# Design review: a nanobody against an OB-fold domain

The target is an OB-fold domain-containing protein from an Alcaligenaceae bacterium; the sequence here may be one domain of it. The OB fold is a small, closed beta barrel.

Target sequence: MPENDLFQSDPYVVAHPRALPFWEASERDCLLLPRCTSCGNAHWYPRSFCPHCHAENIVWRKASGQGHIYASSALRWRGEQYIVAYITLEEGPVMLTNIVECSIEQAAIGEPVAVQFVRIGRGRKVPVFGLNSR

The site is mostly strand surface. Tyr70 to Ser73, Leu75, Trp77, Tyr82 and Val84 to Tyr86 form one side, and Val94 to Asn98, Ile120 and Val126 to Val128 form the other. Greasy and aromatic side chains dominate, with exposed strand backbone between them and Arg47 and His52 on loops at the edge.

The binder is a nanobody, numbered sequentially along its chain.

Starting design: QVQLQESGGGSVQAGGSLRLSCVASGSTDGIVATDWYRQAPGKQRELVAGILPDGGTLYGDFVKGRFTISRDNAKNTVYLQMDSLKPEDTAVYYCAAKSFLGIAIYEEYWGHGTQVTVSS

The predicted pose of the binder on its target:
Amino acid sequence: MPENDLFQSDPYVVAHPRALPFWEASERDCLLLPRCTSCGNAHWYPRSFCPHCHAENIVWRKASGQGHIYASSALRWRGEQYIVAYITLEEGPVMLTNIVECSIEQAAIGEPVAVQFVRIGRGRKVPVFGLNSR
Amino acid sequence: QVQLQESGGGSVQAGGSLRLSCVASGSTDGIVATDWYRQAPGKQRELVAGILPDGGTLYGDFVKGRFTISRDNAKNTVYLQMDSLKPEDTAVYYCAAKSFLGIAIYEEYWGHGTQVTVSS
């Protein structure tokens, strides 16, 4: 099978089958957001119900992959440095994610960011964000 | 492997104050974000506040200026100080924690919630 089928055996993907479209899109470097068809709001973190109105009619919509930093923090984890951040996506939802390829000083409140995709292990691609100012 | 316990809810008159606490136990060294959410009957669950390891904070638009999130790392406790309470703030308040497992990998944990009732 092609290498893009390896993400389908990722234990996290197998455990969350409703999110399969998200992971398929991530393999193509496309960010999808869950959107409730009852109230129209997008949300993050993907769930089987809308956290906004409790309806269970959730669809996936392509997101621009653009946003800005609401708050950020340096994190040391297992001897390495990361940047964790709340970002506000262009579509409205706030997402907790990592900012990559910059210093914590560069990842300031308000800085524009754009999605990038990285592969974790031999499994799925996941979205992270980088500064969109060049 | 993280357990969250909310406390500090109760009944209060409009204009009053409450302080909610969220105590984390278990494998807490990976927690990188702790948020408060609330849900009133017939309403959507909505973000109230969040806090990051360096103290960066996030507040829902409806809450700015009345509530303050803070953290005591020695006690593994996150607080939500709620002042100038209104009947519209009546809801079950939930603590949620995100534990970092690696780049873009987070595990989410929820408490059972604590009821806040504000009477006019």

Its CDR2 lies along the target's Tyr70–Ser73 strand and Tyr86, while its CDR3 covers the ground from Trp77 to Asn98 and Ile120. Every structure and every verdict on binding below is computed, not measured. Each design is compared with the incumbent, the best design so far.

## The CDR2 rim at Tyr70 and Ala71

The first design carries T57W in CDR2 and L101I in CDR3. In the incumbent, Thr57 only grazes the target's Tyr70 and Ala71, and Leu101 only grazes Trp77. The edits yield a binder that is predicted to grip the target less firmly than the incumbent, which stays. Trp57 now brushes Ala71 alone, and Ile101 sits much as Leu101 did. The large indole probably finds little target surface here, though the contacts don't really explain the loss.

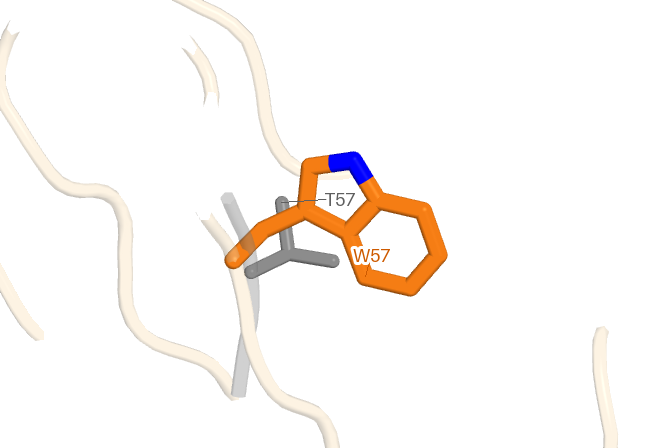
T57W in close-up, with the old side chain gray, the new one orange and the target blue; no target residue is close enough to be drawn. The close-ups each come from a single predicted structure, whose polar contacts are dashed; some don't hold up in repeat predictions, and the text doesn't count them.

Another design pairs T57I with L58T, both in CDR2. Leu58 lies against the target's Tyr70 and Tyr86, beside the lightly placed Thr57. Next to the incumbent, this variant is predicted to bind worse, and it is set aside. Ile57 still only skims Tyr70 and Ala71, and Thr58 still reaches both tyrosines. Threonine is smaller and more polar than leucine, so it probably covers those rings less well. The salt bridge between the binder's Glu108 and the target's Arg47 is also missing.

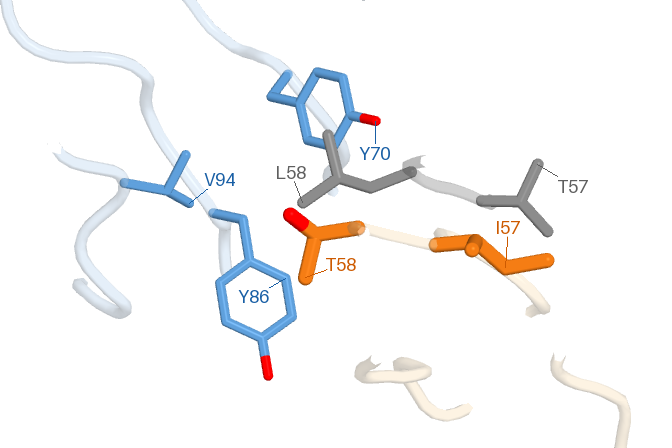
L58T and T57I, with the target's Tyr70, Tyr86 and Val94.

## CDR3 between Trp77 and Asn98

Here the edits are L101F and A104E, both in CDR3. Leu101 skims Trp77; Ala104 makes a backbone hydrogen bond to the target's Asn98 and touches Val126. What the pair does to predicted binding is weaken it, so the incumbent stays. Phe101 gains nothing over Leu101. Glu104 loses the Asn98 bond and lies against Ile120, a poor partner for a charged side chain, which may be part of the cost.

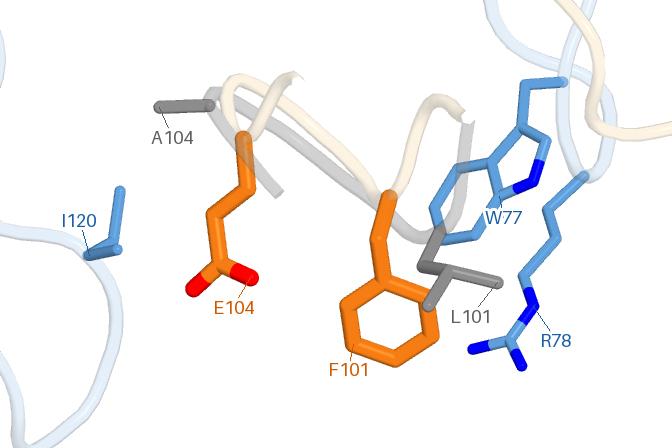
A104E and L101F, with the target's Trp77, Arg78 and Ile120.

The same loop then takes F100P with A104G. Phe100 rests on the target's Leu75, Trp77 and Tyr82, and Ala104 is as described above. The edits yield a binder that, in the model, holds the target less firmly than the incumbent does; neither is kept. Pro100 touches only Trp77, while Gly104 keeps its backbone bond to Asn98 but gives up Val126. The likelier reason is the lost aromatic ring, since proline is smaller and covers less of this greasy patch.

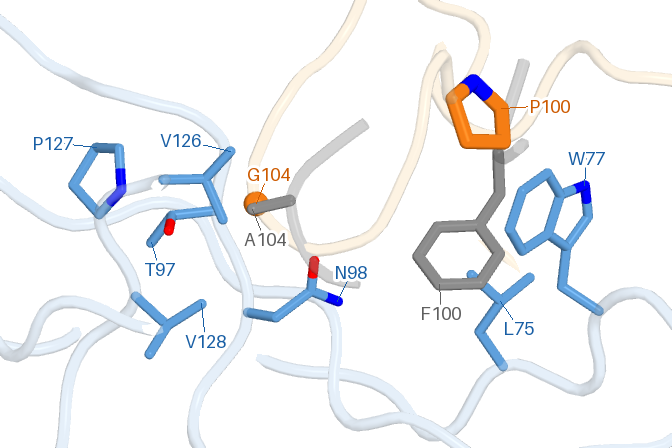
A104G and F100P, with the target's Leu75, Trp77, Thr97, Asn98, Val126, Pro127 and Val128.

## Ser73, Tyr86 and the Asn98–Val128 patch

D54S in CDR2 comes with I103V in CDR3. Asp54 is well engaged: its backbone and side chain both hydrogen-bond to the target's Ser73, and its side chain also bonds to the backbone of Ala74. Ile103 rests on Tyr82, Asn98 and Val128. Next to the incumbent, this variant is expected to bind worse, and it is dropped. Ser54 keeps the backbone bond to Ser73 and its side chain now bonds to the backbone of Ser72, but Val103 retains only Tyr82. The binder also shifts on the target. Valine is smaller than isoleucine, which may leave this patch underfilled.

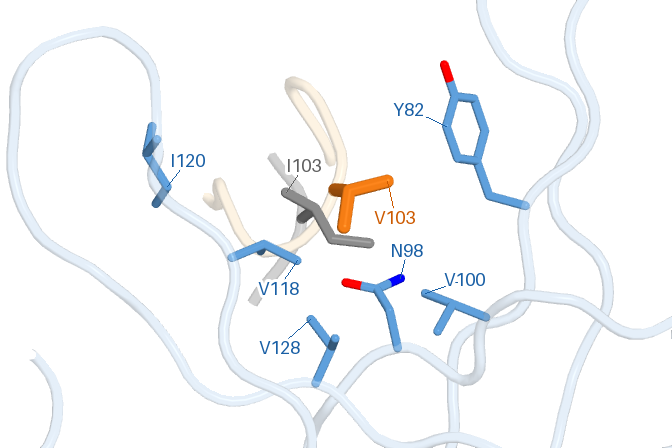
I103V, with the target's Tyr82, Asn98, Val100, Val118, Ile120 and Val128.

Position 103 changes again in the pair L58I and I103L. Leu58 touches Tyr70 and Tyr86, and Ile103 touches Tyr82, Asn98 and Val128. What these edits do to predicted binding is strengthen it, and both are carried forward. Ile58 keeps the two tyrosines and adds Val94; Leu103 holds the same three residues as before. The binder's Leu47 also meets Val94, and the backbone of Ile51 bonds to Tyr86. Fuller hydrophobic contact around Val94 is a plausible reason, but the two edits can't be separated.

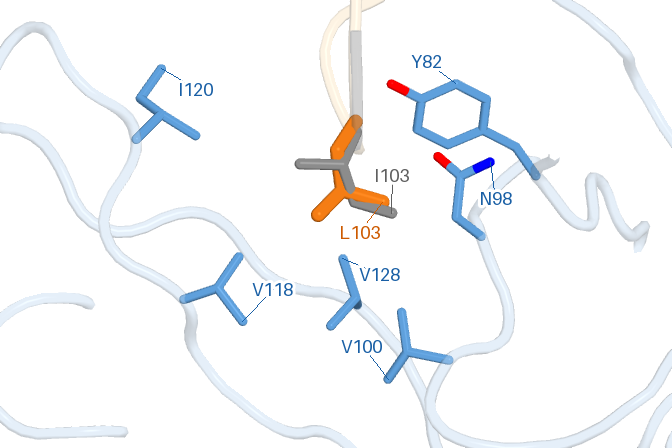
I103L, with the target's Tyr82, Asn98, Val100, Val118, Ile120 and Val128.

## CDR2 backbone contacts and the CDR3 tip

On the new incumbent, Y59R joins I105P. Tyr59 makes a backbone hydrogen bond to the target's Tyr70, and Ile105, in CDR3, covers Ile120. The edits yield a binder with a far weaker predicted grip than the incumbent's, and neither survives. Arg59 keeps the backbone bond. Pro105 leaves Ile120 for Tyr12 and Arg124, and the Ile51 bond to Tyr86 disappears. A smaller, more rigid proline probably can't replace isoleucine's greasy contact with Ile120.

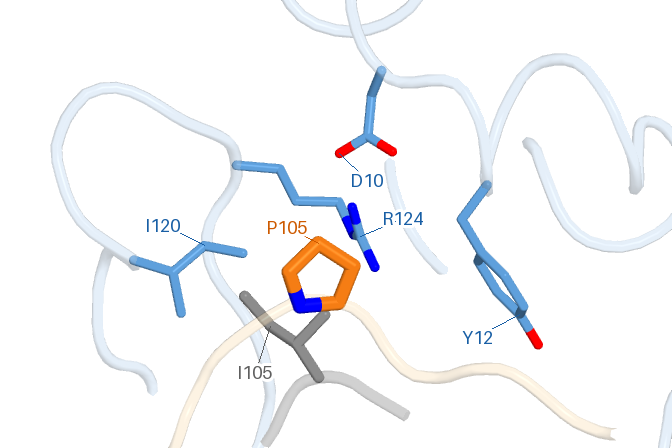
I105P, with the target's Asp10, Tyr12, Ile120 and Arg124.

I51W and L103V come next. Ile51 offers its backbone to Tyr86, and Leu103 rests on Tyr82, Asn98 and Val128. Next to the incumbent, this variant is predicted to bind much worse, so the incumbent stays. Trp51 finds no steady partner on the target, Val103 keeps only Tyr82, and the binder shifts. The much larger side chain at 51 probably doesn't fit the existing arrangement, although the smaller Val103 may share the blame.

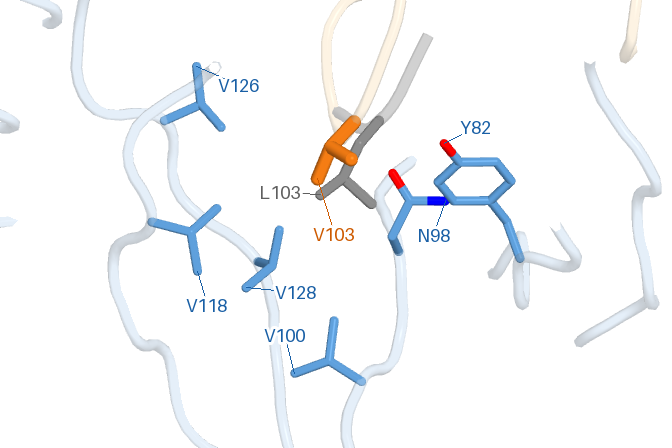
L103V, with the target's Tyr82, Asn98, Val100, Val118, Val126 and Val128.

## Ser73 and the Trp77 patch

Two CDR2 edits, D54E and I58L, go in together. Asp54 holds Ser73 and the backbone of Ala74, and Ile58 covers Tyr70, Tyr86 and Val94. What they do to predicted binding is leave it about as it was, and the incumbent is retained. Glu54 keeps only the backbone bond to Ser73, while Leu58 touches the same three residues as Ile58. Isoleucine and leucine are alike in size and greasiness, which fits the small change.

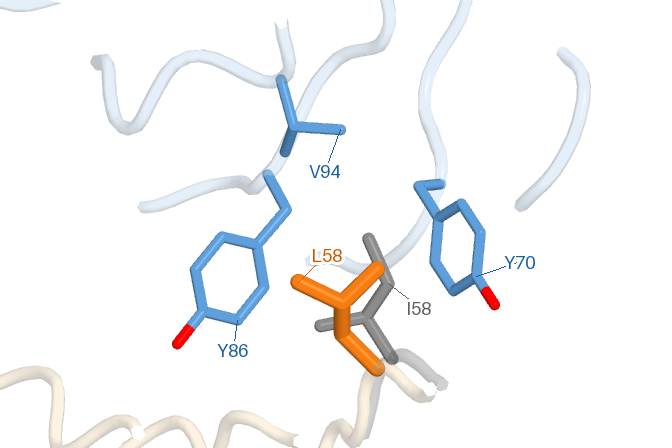
I58L, with the target's Tyr70, Tyr86 and Val94.

In CDR3, F100L is combined with L103V. Phe100 covers Leu75, Trp77 and Tyr82 and makes a backbone hydrogen bond to Trp77; Leu103 sits on Tyr82, Asn98 and Val128. The edits yield a binder that is modelled as gripping the target far less firmly than the incumbent, which stays. Leu100 still reaches all three hydrophobic residues but loses the backbone bond, and Val103 makes only glancing contacts. Two smaller side chains probably leave this greasy surface poorly covered.

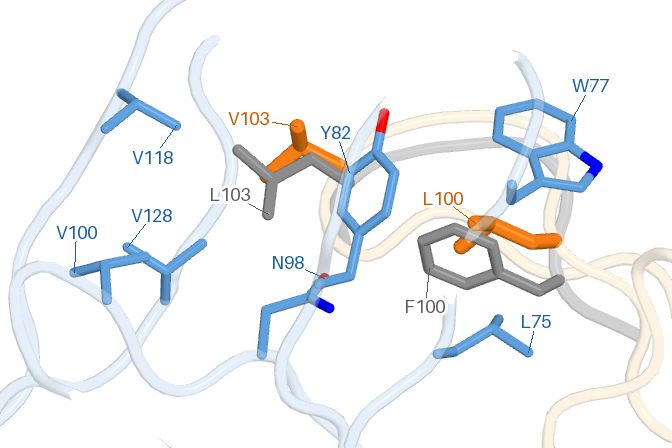
L103V and F100L, with the target's Leu75, Trp77, Tyr82, Asn98, Val100, Val118 and Val128.

## CDR2 and the residue facing Leu96

L52W in CDR2 accompanies Y106Q in CDR3. Leu52 lies against Ala71, Ser72, Ser73, Val84 and Tyr86. Tyr106 rests on Tyr45, Val84 and Leu96, and its side chain bonds to Asn98 and to the backbone of Thr97. Next to the incumbent, this variant is predicted to bind far worse, and both edits are discarded. Trp52 loses Ala71 and Ser72, Gln106 moves to Ile120, Val126 and Arg124, and the whole binder shifts. Polar glutamine probably can't stand in for an aromatic ring against Leu96.

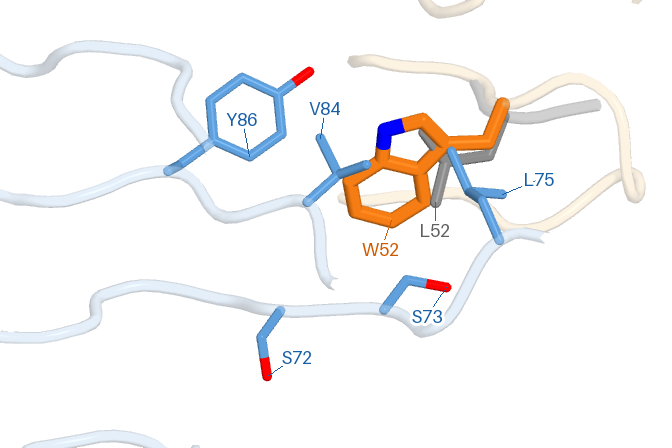
L52W, with the target's Ser72, Ser73, Leu75, Val84 and Tyr86.

Position 106 is also edited in the pair P53Y and Y106T. Pro53, in CDR2, touches Val84, and Tyr106 has the contacts just described. What the pair does to predicted binding is weaken it greatly; the incumbent stands. Tyr53 turns up against Leu75, while Thr106 merely skims Tyr12, Ile120 and Arg124. Threonine is probably too small to cover what the tyrosine ring covers.

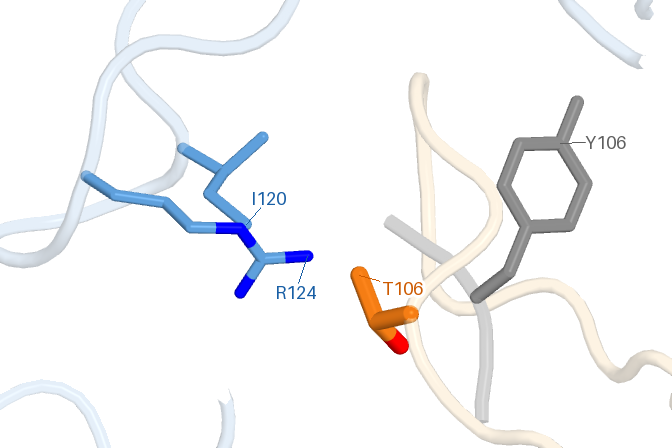
Y106T, with the target's Ile120 and Arg124.

## CDR3 along Leu96 to Asn98 and Ile120

T57V in CDR2 is paired with I105L in CDR3. Thr57 grazes Tyr70 and Ala71, and Ile105 covers Ile120. The edits yield a binder predicted to hold the target about as firmly as the incumbent, which is kept. Val57 and Leu105 meet the same target residues as their predecessors. Leucine probably serves Ile120 as well as isoleucine does, both being greasy and similar in size.

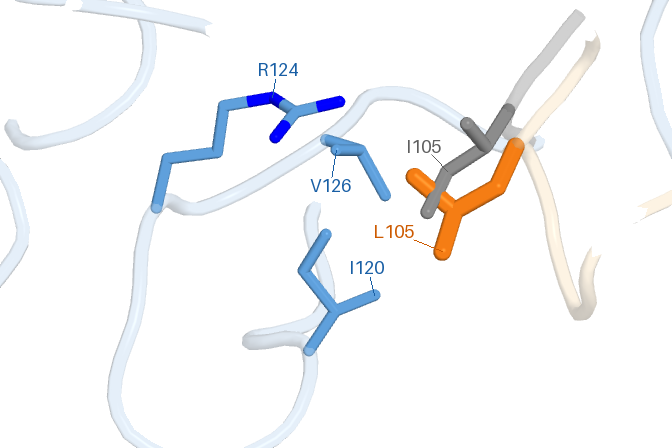
I105L, with the target's Ile120, Arg124 and Val126.

K98T and A104G both fall in CDR3. Lys98 lies against the target's Leu96; Ala104 gives its backbone bond to Asn98 and touches Val126. Next to the incumbent, this variant is predicted to bind better, and both edits are carried forward. Thr98 still meets Leu96, and Gly104 keeps the bond while giving up Val126. The contacts don't explain the gain, though losing a positive charge beside greasy Leu96 may help.

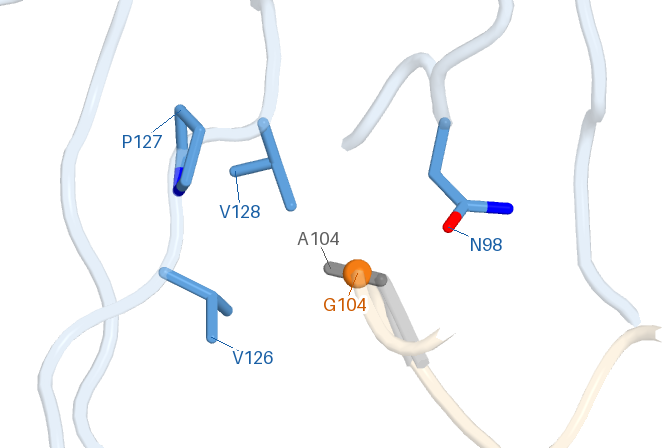
A104G, with the target's Asn98, Val126, Pro127 and Val128.

D54N in CDR2 goes with Y106F in CDR3. Asp54 holds Ser73 and the backbone of Ala74. Tyr106 rests on Leu96 and Thr97, with side-chain bonds to Asn98 and to the backbones of Thr97 and Asn98. What these edits do to predicted binding is strengthen it, and both are kept. Asn54 retains its backbone bond to Ser73 and its contact there, but not the side-chain bonds. Phe106 still covers Leu96 and Thr97 without any hydrogen bond. A purely greasy ring may suit Leu96 better, though the edits aren't separated.

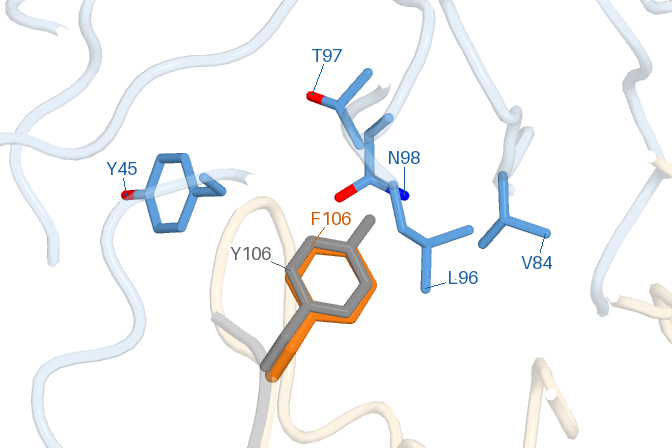
Y106F, with the target's Tyr45, Val84, Leu96, Thr97 and Asn98.

## The assembled interface

The best design carries L58I, I103L, K98T, A104G, D54N and Y106F, and is predicted to bind far better than the starting design.

Final design: QVQLQESGGGSVQAGGSLRLSCVASGSTDGIVATDWYRQAPGKQRELVAGILPNGGTIYGDFVKGRFTISRDNAKNTVYLQMDSLKPEDTAVYYCAATSFLGLGIFEEYWGHGTQVTVSS

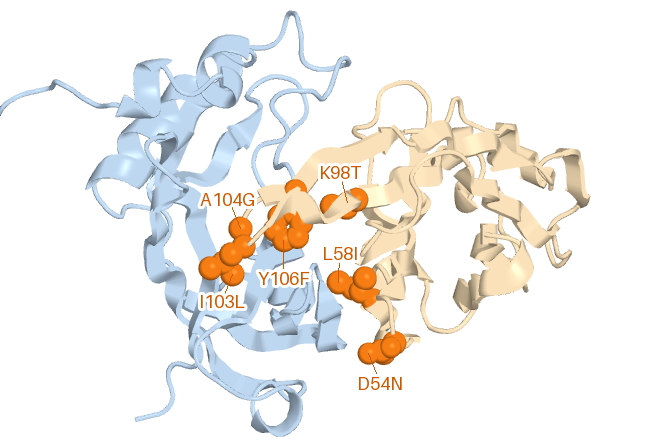
The whole final complex, with the target pale blue, the binder pale orange and the side chains that differ from the start shown as orange spheres.

## What this target wants from a binder

The predictions favor a greasy CDR3 laid across the strands. Position 100 does best as phenylalanine over Leu75, Trp77 and Tyr82; proline and leucine both sit in weaker designs. Position 103 favors leucine against Tyr82, Asn98 and Val128, and valine appears only in losing pairs. Position 105 wants isoleucine or leucine on Ile120, not proline. Position 106 wants an aromatic ring over Leu96 and Thr97: phenylalanine is in the best design, while glutamine and threonine accompany large losses.

Position 104 should stay small, with its backbone free to bond to Asn98. Glycine features in both a losing and a winning pair, so its own effect is open; glutamate loses the bond. At 98, threonine is a reasonable choice beside Leu96.

In CDR2, isoleucine or leucine at 58 suits Tyr70, Tyr86 and Val94 better than threonine seems to. Position 54 keeps its backbone bond to Ser73 with every residue tried, and asparagine is in the best design. Position 57 offers little contact to build on. Tryptophan at 51 or 52 is best avoided, as each comes with a shifted binder and a large predicted loss.

Because all the edits came in pairs, these preferences are inferences. Testing the changes at 54, 98, 104 and 106 one at a time would show which of them matter.